Nanobody substitutions against an ArsR family regulator

The target is an ArsR family transcriptional regulator from Desulfovibrionales.

Target sequence: MKTKPLKTRIVEVFKNGELLNARAIHEIVMYDYPSENYCCIKTIEDHLKSLKAVGILNEEGSYIDDDGKLVSTYRISEYGLDKLHKAS

Starting nanobody, with both chains numbered sequentially: QLQLVESGGGLVQAGGSLRLSCTASGRTFGMGWFRQGPGKEREFVALILVRQGIIYYADSVKGRFTISRDNAKNTLYLQMNSLKSEDTAVYYCAALEGNEPPGSLKKYWGKGTRVTVSS

This is the structural model for those sequences.
């Protein structure tokens, strides 16, 4: 019933060691968070960078898209998996 | 090219039940249902992430609809109970599967199955 914080939901999506970028995360979670200001690709990118900075996610790849933008790809770290298990 | 085949639509009276099925031609990261009523935009109904087991529902269907999956058959089900006239729509199966570049997902759509709920 009640919607979890977006950052928490993002971490859960990675729980089986999936490799995902911000656009992929958006396609999964946007339906629980209909507000475009709260759940847009830029906000998701900022959350992914924050989760990397605290060690929850590892950046495991990147590429340049058709618009010339750098797109980073992420996977949950062992530390992130431990935090997710304890928080569940 | 991932293909999705829906079935189970039909005419049902209000308060009744109906079960939709969707079979995918290959592996999926997630599968779900969307619907489009007459003169309305397509709206989300439910989604399951296959390996994670995480399920999302639209608020309008919580408690009445149940999504489930038979992994051996790559088949998604939507059990619709306590149907209301506002549930009348074309129901589309959707799937998410990995795409290039790595870390990307692509969405695939079925052709839809019509559900009509009469008063």
């Amino acid at each position: 019933m009640k919607t979890k914080p977006l950052k928490t939901r993002i971490v859960e999506v990675f729980k089986n060691g999936e490799l995902l970028n911000a656009r992929a995360i958006h396609e999964i979670v946007m339906y629980d968070y209909p507000s475009e200001n709260y759940c847009c690709i830029k906000t998701i990118e900022d959350h992914l960078k924050s989760l990397k900075a605290v060690g929850i996610l590892n950046e495991e790849g990147s590429y340049i898209d058709d618009d010339g933008k750098l797109v980073s790809t992420y996977r949950i770290s062992e530390y992130g998996l431990d935090k997710l298990h304890k928080a569940s | 090219q991932l293909q999705l085949v829906e079935s189970g639509g039909g005419l049902v009276q209000a308060g009744g039940s109906l079960r939709l099925s969707c079979t995918a031609s290959g592996r999926t990261f997630g599968m779900g249902w969307f619907r489009q009523g007459p003169g309305k935009e397509r709206e989300f109904v439910a989604l399951i992430l296959v390996r994670q087991g995480i399920i999302y529902y639209a608020d309008s269907v919580k408690g009445r609809f149940t999504i489930s999956r038979d992994n051996a058959k790559n088949t998604l089900y939507l059990q619709m109970n306590s149907l209301k006239s506002e549930d009348t729509a074309v129901y589309y199966c959707a799937a998410l599967e990995g795409n290039e570049p790595p870390g990307s997902l692509k969405k695939y759509w079925g052709k839809g199955t019509r559900v009509t709920v009469s008063s």

Every structure and binding effect described here is computed, not measured.

The Ile54Thr variant, set against the starting design, is a weaker predicted binder. Binder Ile54 rests against target helix residue Glu12, whereas threonine finds no lasting partner, and binder Leu49 also loses target Val13. The smaller, more polar side chain probably covers this helix less well.

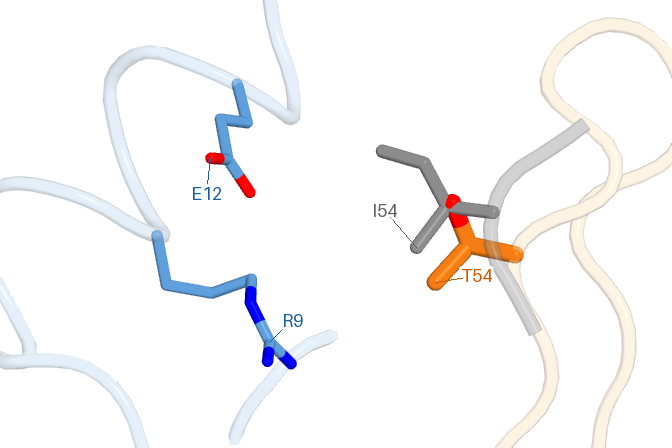
Ile54Thr near target Arg9 and Glu12, with the old side chain gray, the new one orange and target residues blue. Throughout, dashed lines are the polar contacts of just the one model drawn; the description keeps to bonds found in a majority of the models.

After Phe29Arg/Pro101Ala, the binder shows a large loss in predicted affinity relative to the start. Phe29 had lain against target Glu18, Leu20 and Ile28, and Pro101 against target Tyr63. The variant cannot be placed reliably, so lost nonpolar packing is only a plausible explanation.

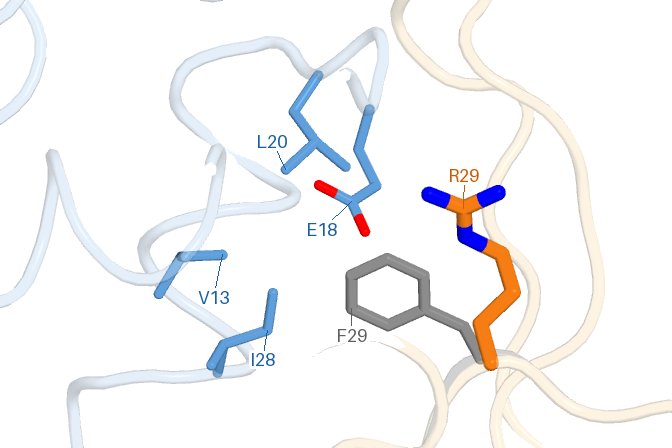
Phe29Arg laid onto the earlier pose, with target Val13, Glu18, Leu20 and Ile28.

Introduced into the binder, Gly53Asp/Pro102Tyr improves predicted affinity, and this variant becomes the current lead. Pro102 only grazed the target. Tyr102 lies against target Tyr63, and its backbone hydrogen bonds to target Asn21 and Tyr63. Replacing proline frees a backbone NH, which may help. Position 53 has no stable contact before or after, but its contribution cannot be separated.

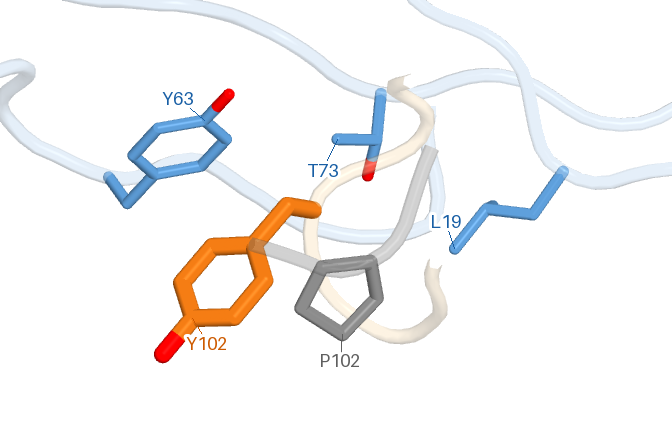
Pro102Tyr with target Leu19, Tyr63 and Thr73.

With Gln52Tyr/Glu100Tyr, the binder is predicted to bind less tightly than the current lead. Gln52 hydrogen bonded to target Val13, Lys15 and Glu18, while tyrosine merely leans on Lys15. Binder position 100 still touches target Leu19 but gives up its salt bridge to target Arg75. Either polar loss could matter.

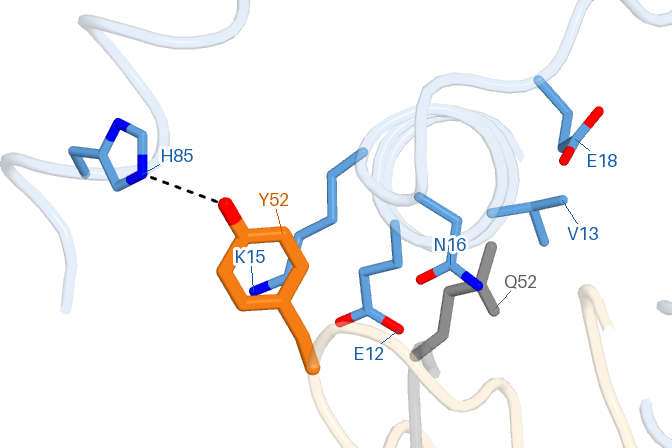
Gln52Tyr with target Val13, Lys15, Asn16 and Glu18.

If we introduce Arg51His/Gly103Glu, we see looser predicted binding. Arg51 and Gly103 made backbone hydrogen bonds to target loop residues Asn16 and Asn21, respectively. The binder now sits differently, with His51 against target Arg23, Ala24 and Glu27, and Glu103 unengaged. The original fit may need glycine's small size, though neither substitution is tested alone.

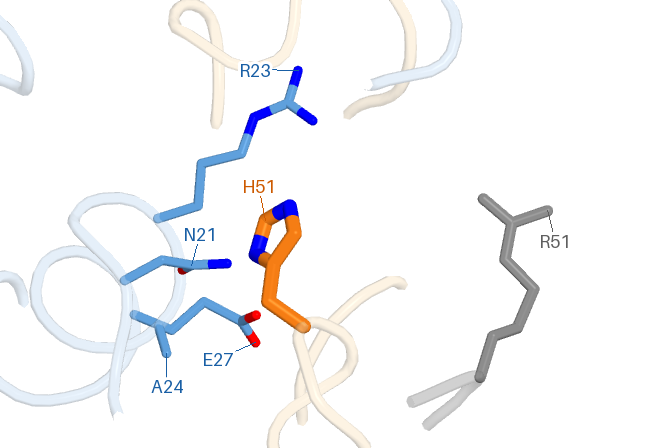
Arg51His, with the old binder laid onto the new pose, near target Arg23, Ala24 and Glu27.

For Gln52Tyr alone, the direction of predicted binding is steeply downward. Glutamine's hydrogen bonds disappear, and the binder adopts another pose, with Tyr52 against target Tyr63 and Val71. A bulky ring apparently cannot replace the slender amide. The milder loss alongside Glu100Tyr suggests some compensation that the contacts do not explain.

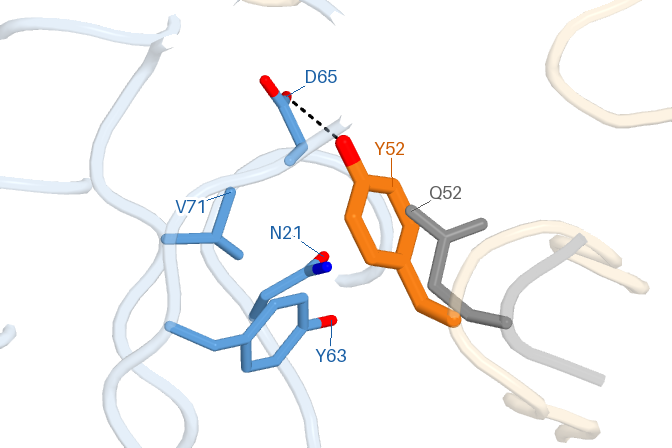
Gln52Tyr, with the old binder laid onto the new pose, near target Tyr63 and Val71.

The Phe29Asp/Pro101Gln variant, set against the current lead, is a far weaker predicted binder. Phe29 covered target Glu18 and Ile28, while Pro101 only brushed target Leu19 and Thr73. Neither replacement holds a contact, and the binder shifts. Aspartate probably suits neither the acidic nor the hydrophobic neighbor.

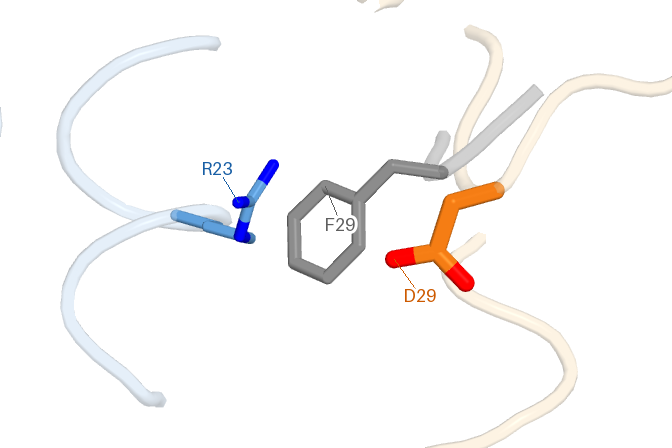
Phe29Asp, with the old binder laid onto the new pose, near target Arg23.

After Phe29Asn/Ile54Leu, the binder shows a large loss in computed affinity. In the current lead, Phe29 meets target Glu18 and Ile28, and Ile54 spans target Arg9, Glu12 and Val13. No dependable structure emerges for the variant, so the missing ring, leucine's different branching or both could be responsible.

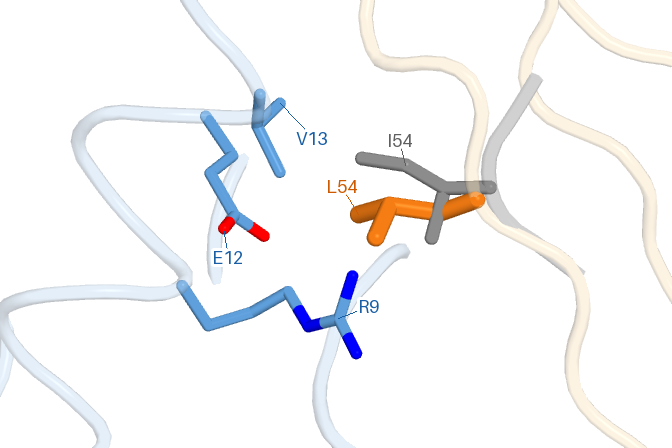
Ile54Leu laid onto the earlier pose, with target Arg9, Glu12 and Val13.

Introduced together, Gln52Tyr/Leu105Tyr severely compromises predicted affinity. It replaces the hydrogen-bonding glutamine and a leucine seated on target Ala24 and Ile28, leaving the binder's placement uncertain. Since Gln52Tyr is very damaging alone, we learn little about position 105.

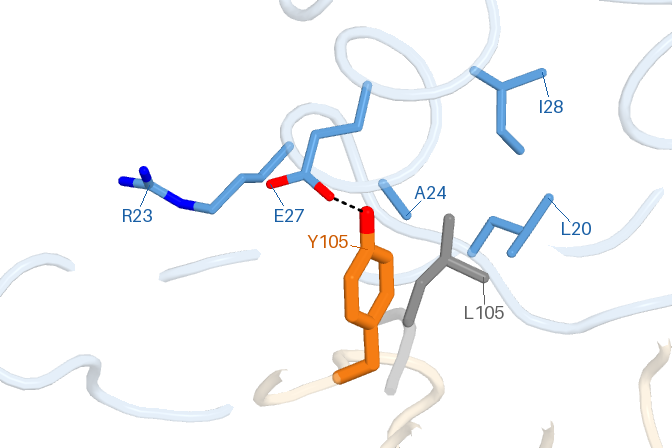
Leu105Tyr with target Leu20, Ala24, Glu27 and Ile28.

With Lys107Glu, the binder is expected to bind far less tightly. Lys107 formed a salt bridge with target Glu27, and the variant has no trustworthy pose. Reversing the charge would bring two carboxylates together, probably turning attraction into repulsion.

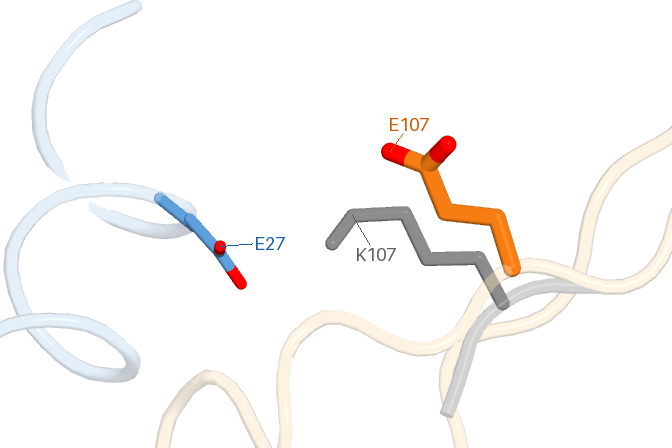
Lys107Glu laid onto the earlier pose, with target Glu27.

If we introduce Leu49Phe/Gly98Tyr, we see tighter predicted binding, and both substitutions join the current lead. Gly98 had no lasting contact, but Tyr98 lies against target Glu18 and hydrogen bonds to the backbone of target Leu19. Phe49 keeps leucine's contact with target Ile28, though not with Val13. Binder Glu100 loses its salt bridge to target Arg75. The new loop contacts may outweigh these losses, but the credit belongs to the pair.

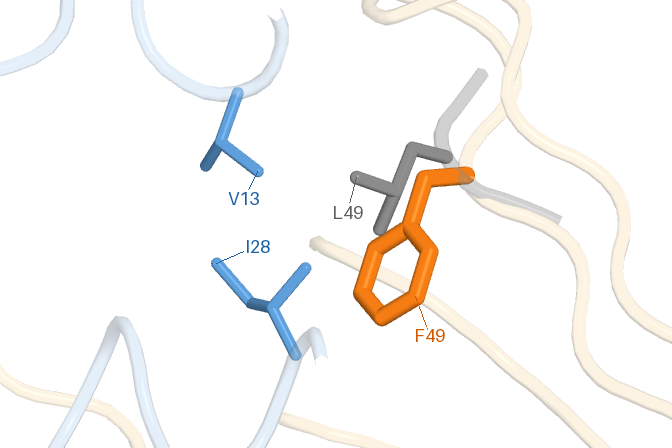
Leu49Phe with target Val13 and Ile28.

For Arg51Gly, the direction of predicted binding is upward, making this the current lead. Glycine keeps the backbone hydrogen bond to target Asn16 while shedding arginine's packing there and its salt bridge to target Glu18. Binder Gln52 gains a hydrogen bond to the backbone of target Val13. Glycine's flexibility may let the binder loop settle in a way worth more than the salt bridge.

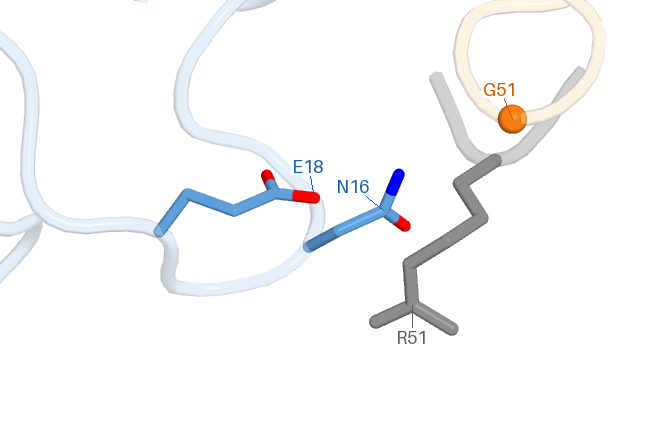
Arg51Gly with target Asn16 and Glu18.

The Phe49Ile/Leu105Tyr variant, set against this new lead, is a much weaker predicted binder. Ile49 no longer reaches target Ile28. Tyr105 retains target Ala24 and Ile28 and adds Leu20, yet binder Phe29 and Tyr98 both lose target Glu18. Moving bulk from one position to the other may unsettle the neighboring rings.

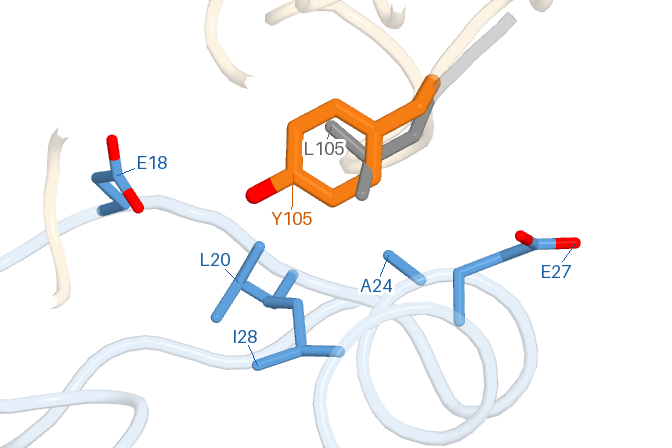
Leu105Tyr with target Glu18, Leu20, Ala24 and Ile28.

After Gly51Arg/Tyr102Gly, the binder shows a large loss in modelled affinity. Arg51 recovers its salt bridge to target Glu18, but this reverses a favorable substitution. Gly102 makes backbone hydrogen bonds to target Asn21 and Thr73 while losing Tyr63, and binder Gly103 loses its bond to target Asn21. The ring may therefore help position its own loop.

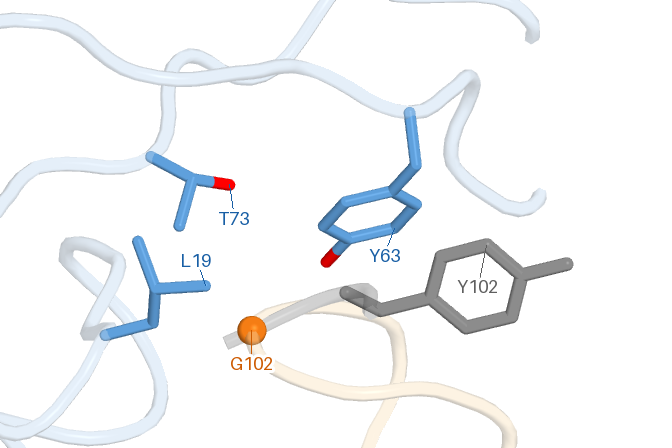
Tyr102Gly with target Leu19, Tyr63 and Thr73.

Introduced into the current lead, Phe29Lys/Phe49Leu greatly reduces predicted affinity. Both new residues still touch target Ile28, but position 29 loses target Glu18 despite lysine's complementary charge. Binder Gly51 and Gln52 also lose their hydrogen bonds to target Asn16 and Val13. One or both rings may brace that arrangement.

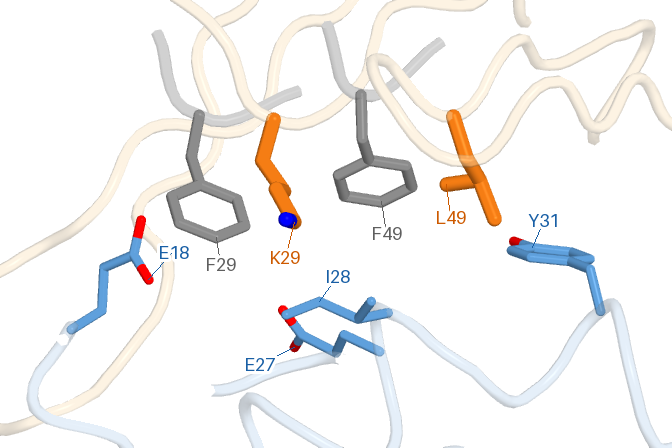
Phe29Lys/Phe49Leu with target Glu18, Glu27, Ile28 and Tyr31.

With Phe49Tyr/Tyr102Phe, the binder is predicted to bind less tightly. Phe102 preserves tyrosine's contacts with target Asn21 and Tyr63. Tyr49 stays on target Ile28 and adds a hydrogen bond to the backbone of target Glu27, while binder Asp53 loses a salt bridge to target Lys15. These mixed changes do not clearly explain the decline.

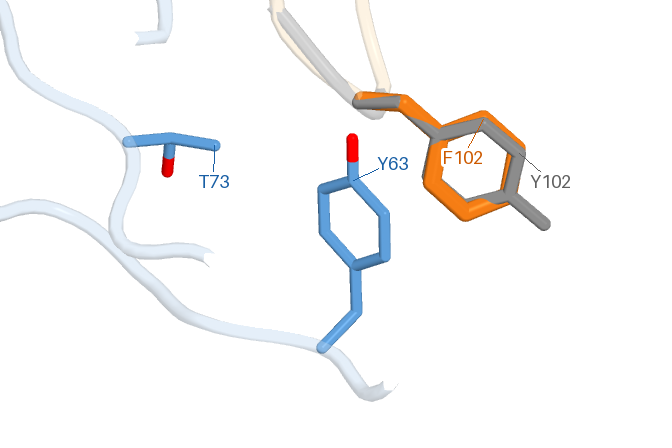
Tyr102Phe with target Tyr63 and Thr73.

The best design overall carries Leu49Phe/Arg51Gly/Gly53Asp/Gly98Tyr/Pro102Tyr. It is predicted to bind far better than the start, with a confidently modelled interface.

Final sequence: QLQLVESGGGLVQAGGSLRLSCTASGRTFGMGWFRQGPGKEREFVALIFVGQDIIYYADSVKGRFTISRDNAKNTLYLQMNSLKSEDTAVYYCAALEYNEPYGSLKKYWGKGTRVTVSS

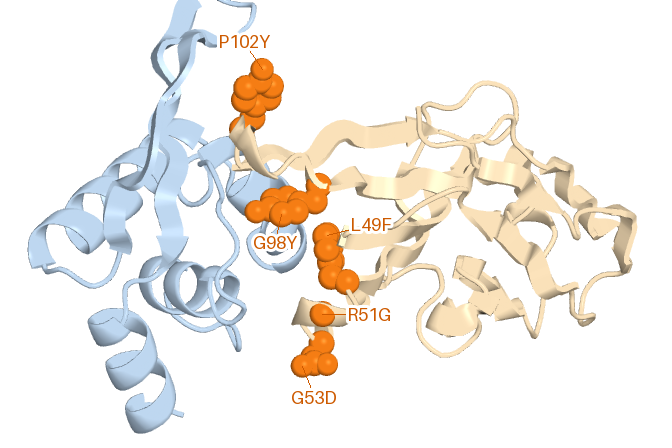
The final complex, with the target pale blue, the binder pale orange and side chains that differ from the start as orange spheres.

The predictions favor hydrophobic cover for the target helix bearing Ala24, Ile28 and Tyr31. Binder Phe29, Phe49 and Leu105 converge on target Ile28, while binder Phe44, Leu47 and Tyr56 meet target Tyr31. They also favor matched charges, with binder Lys107 opposite target Glu27 and, less certainly, binder Asp53 opposite target Lys15.

Along the target loop from Lys15 to Asn21, the predictions favor hydrogen bonds involving the backbone, supplied by small binder residues Gly51 and Gly103 and aromatic Tyr98 and Tyr102, the last also resting on target Tyr63. Nearby, they prefer glutamine's amide at binder position 52 and isoleucine over threonine at 54. They argue most directly against tyrosine at 52 and a negative charge at 107. Paired substitutions also caution against polar or charged residues at 29, tyrosine at 105 and removing the ring at 102.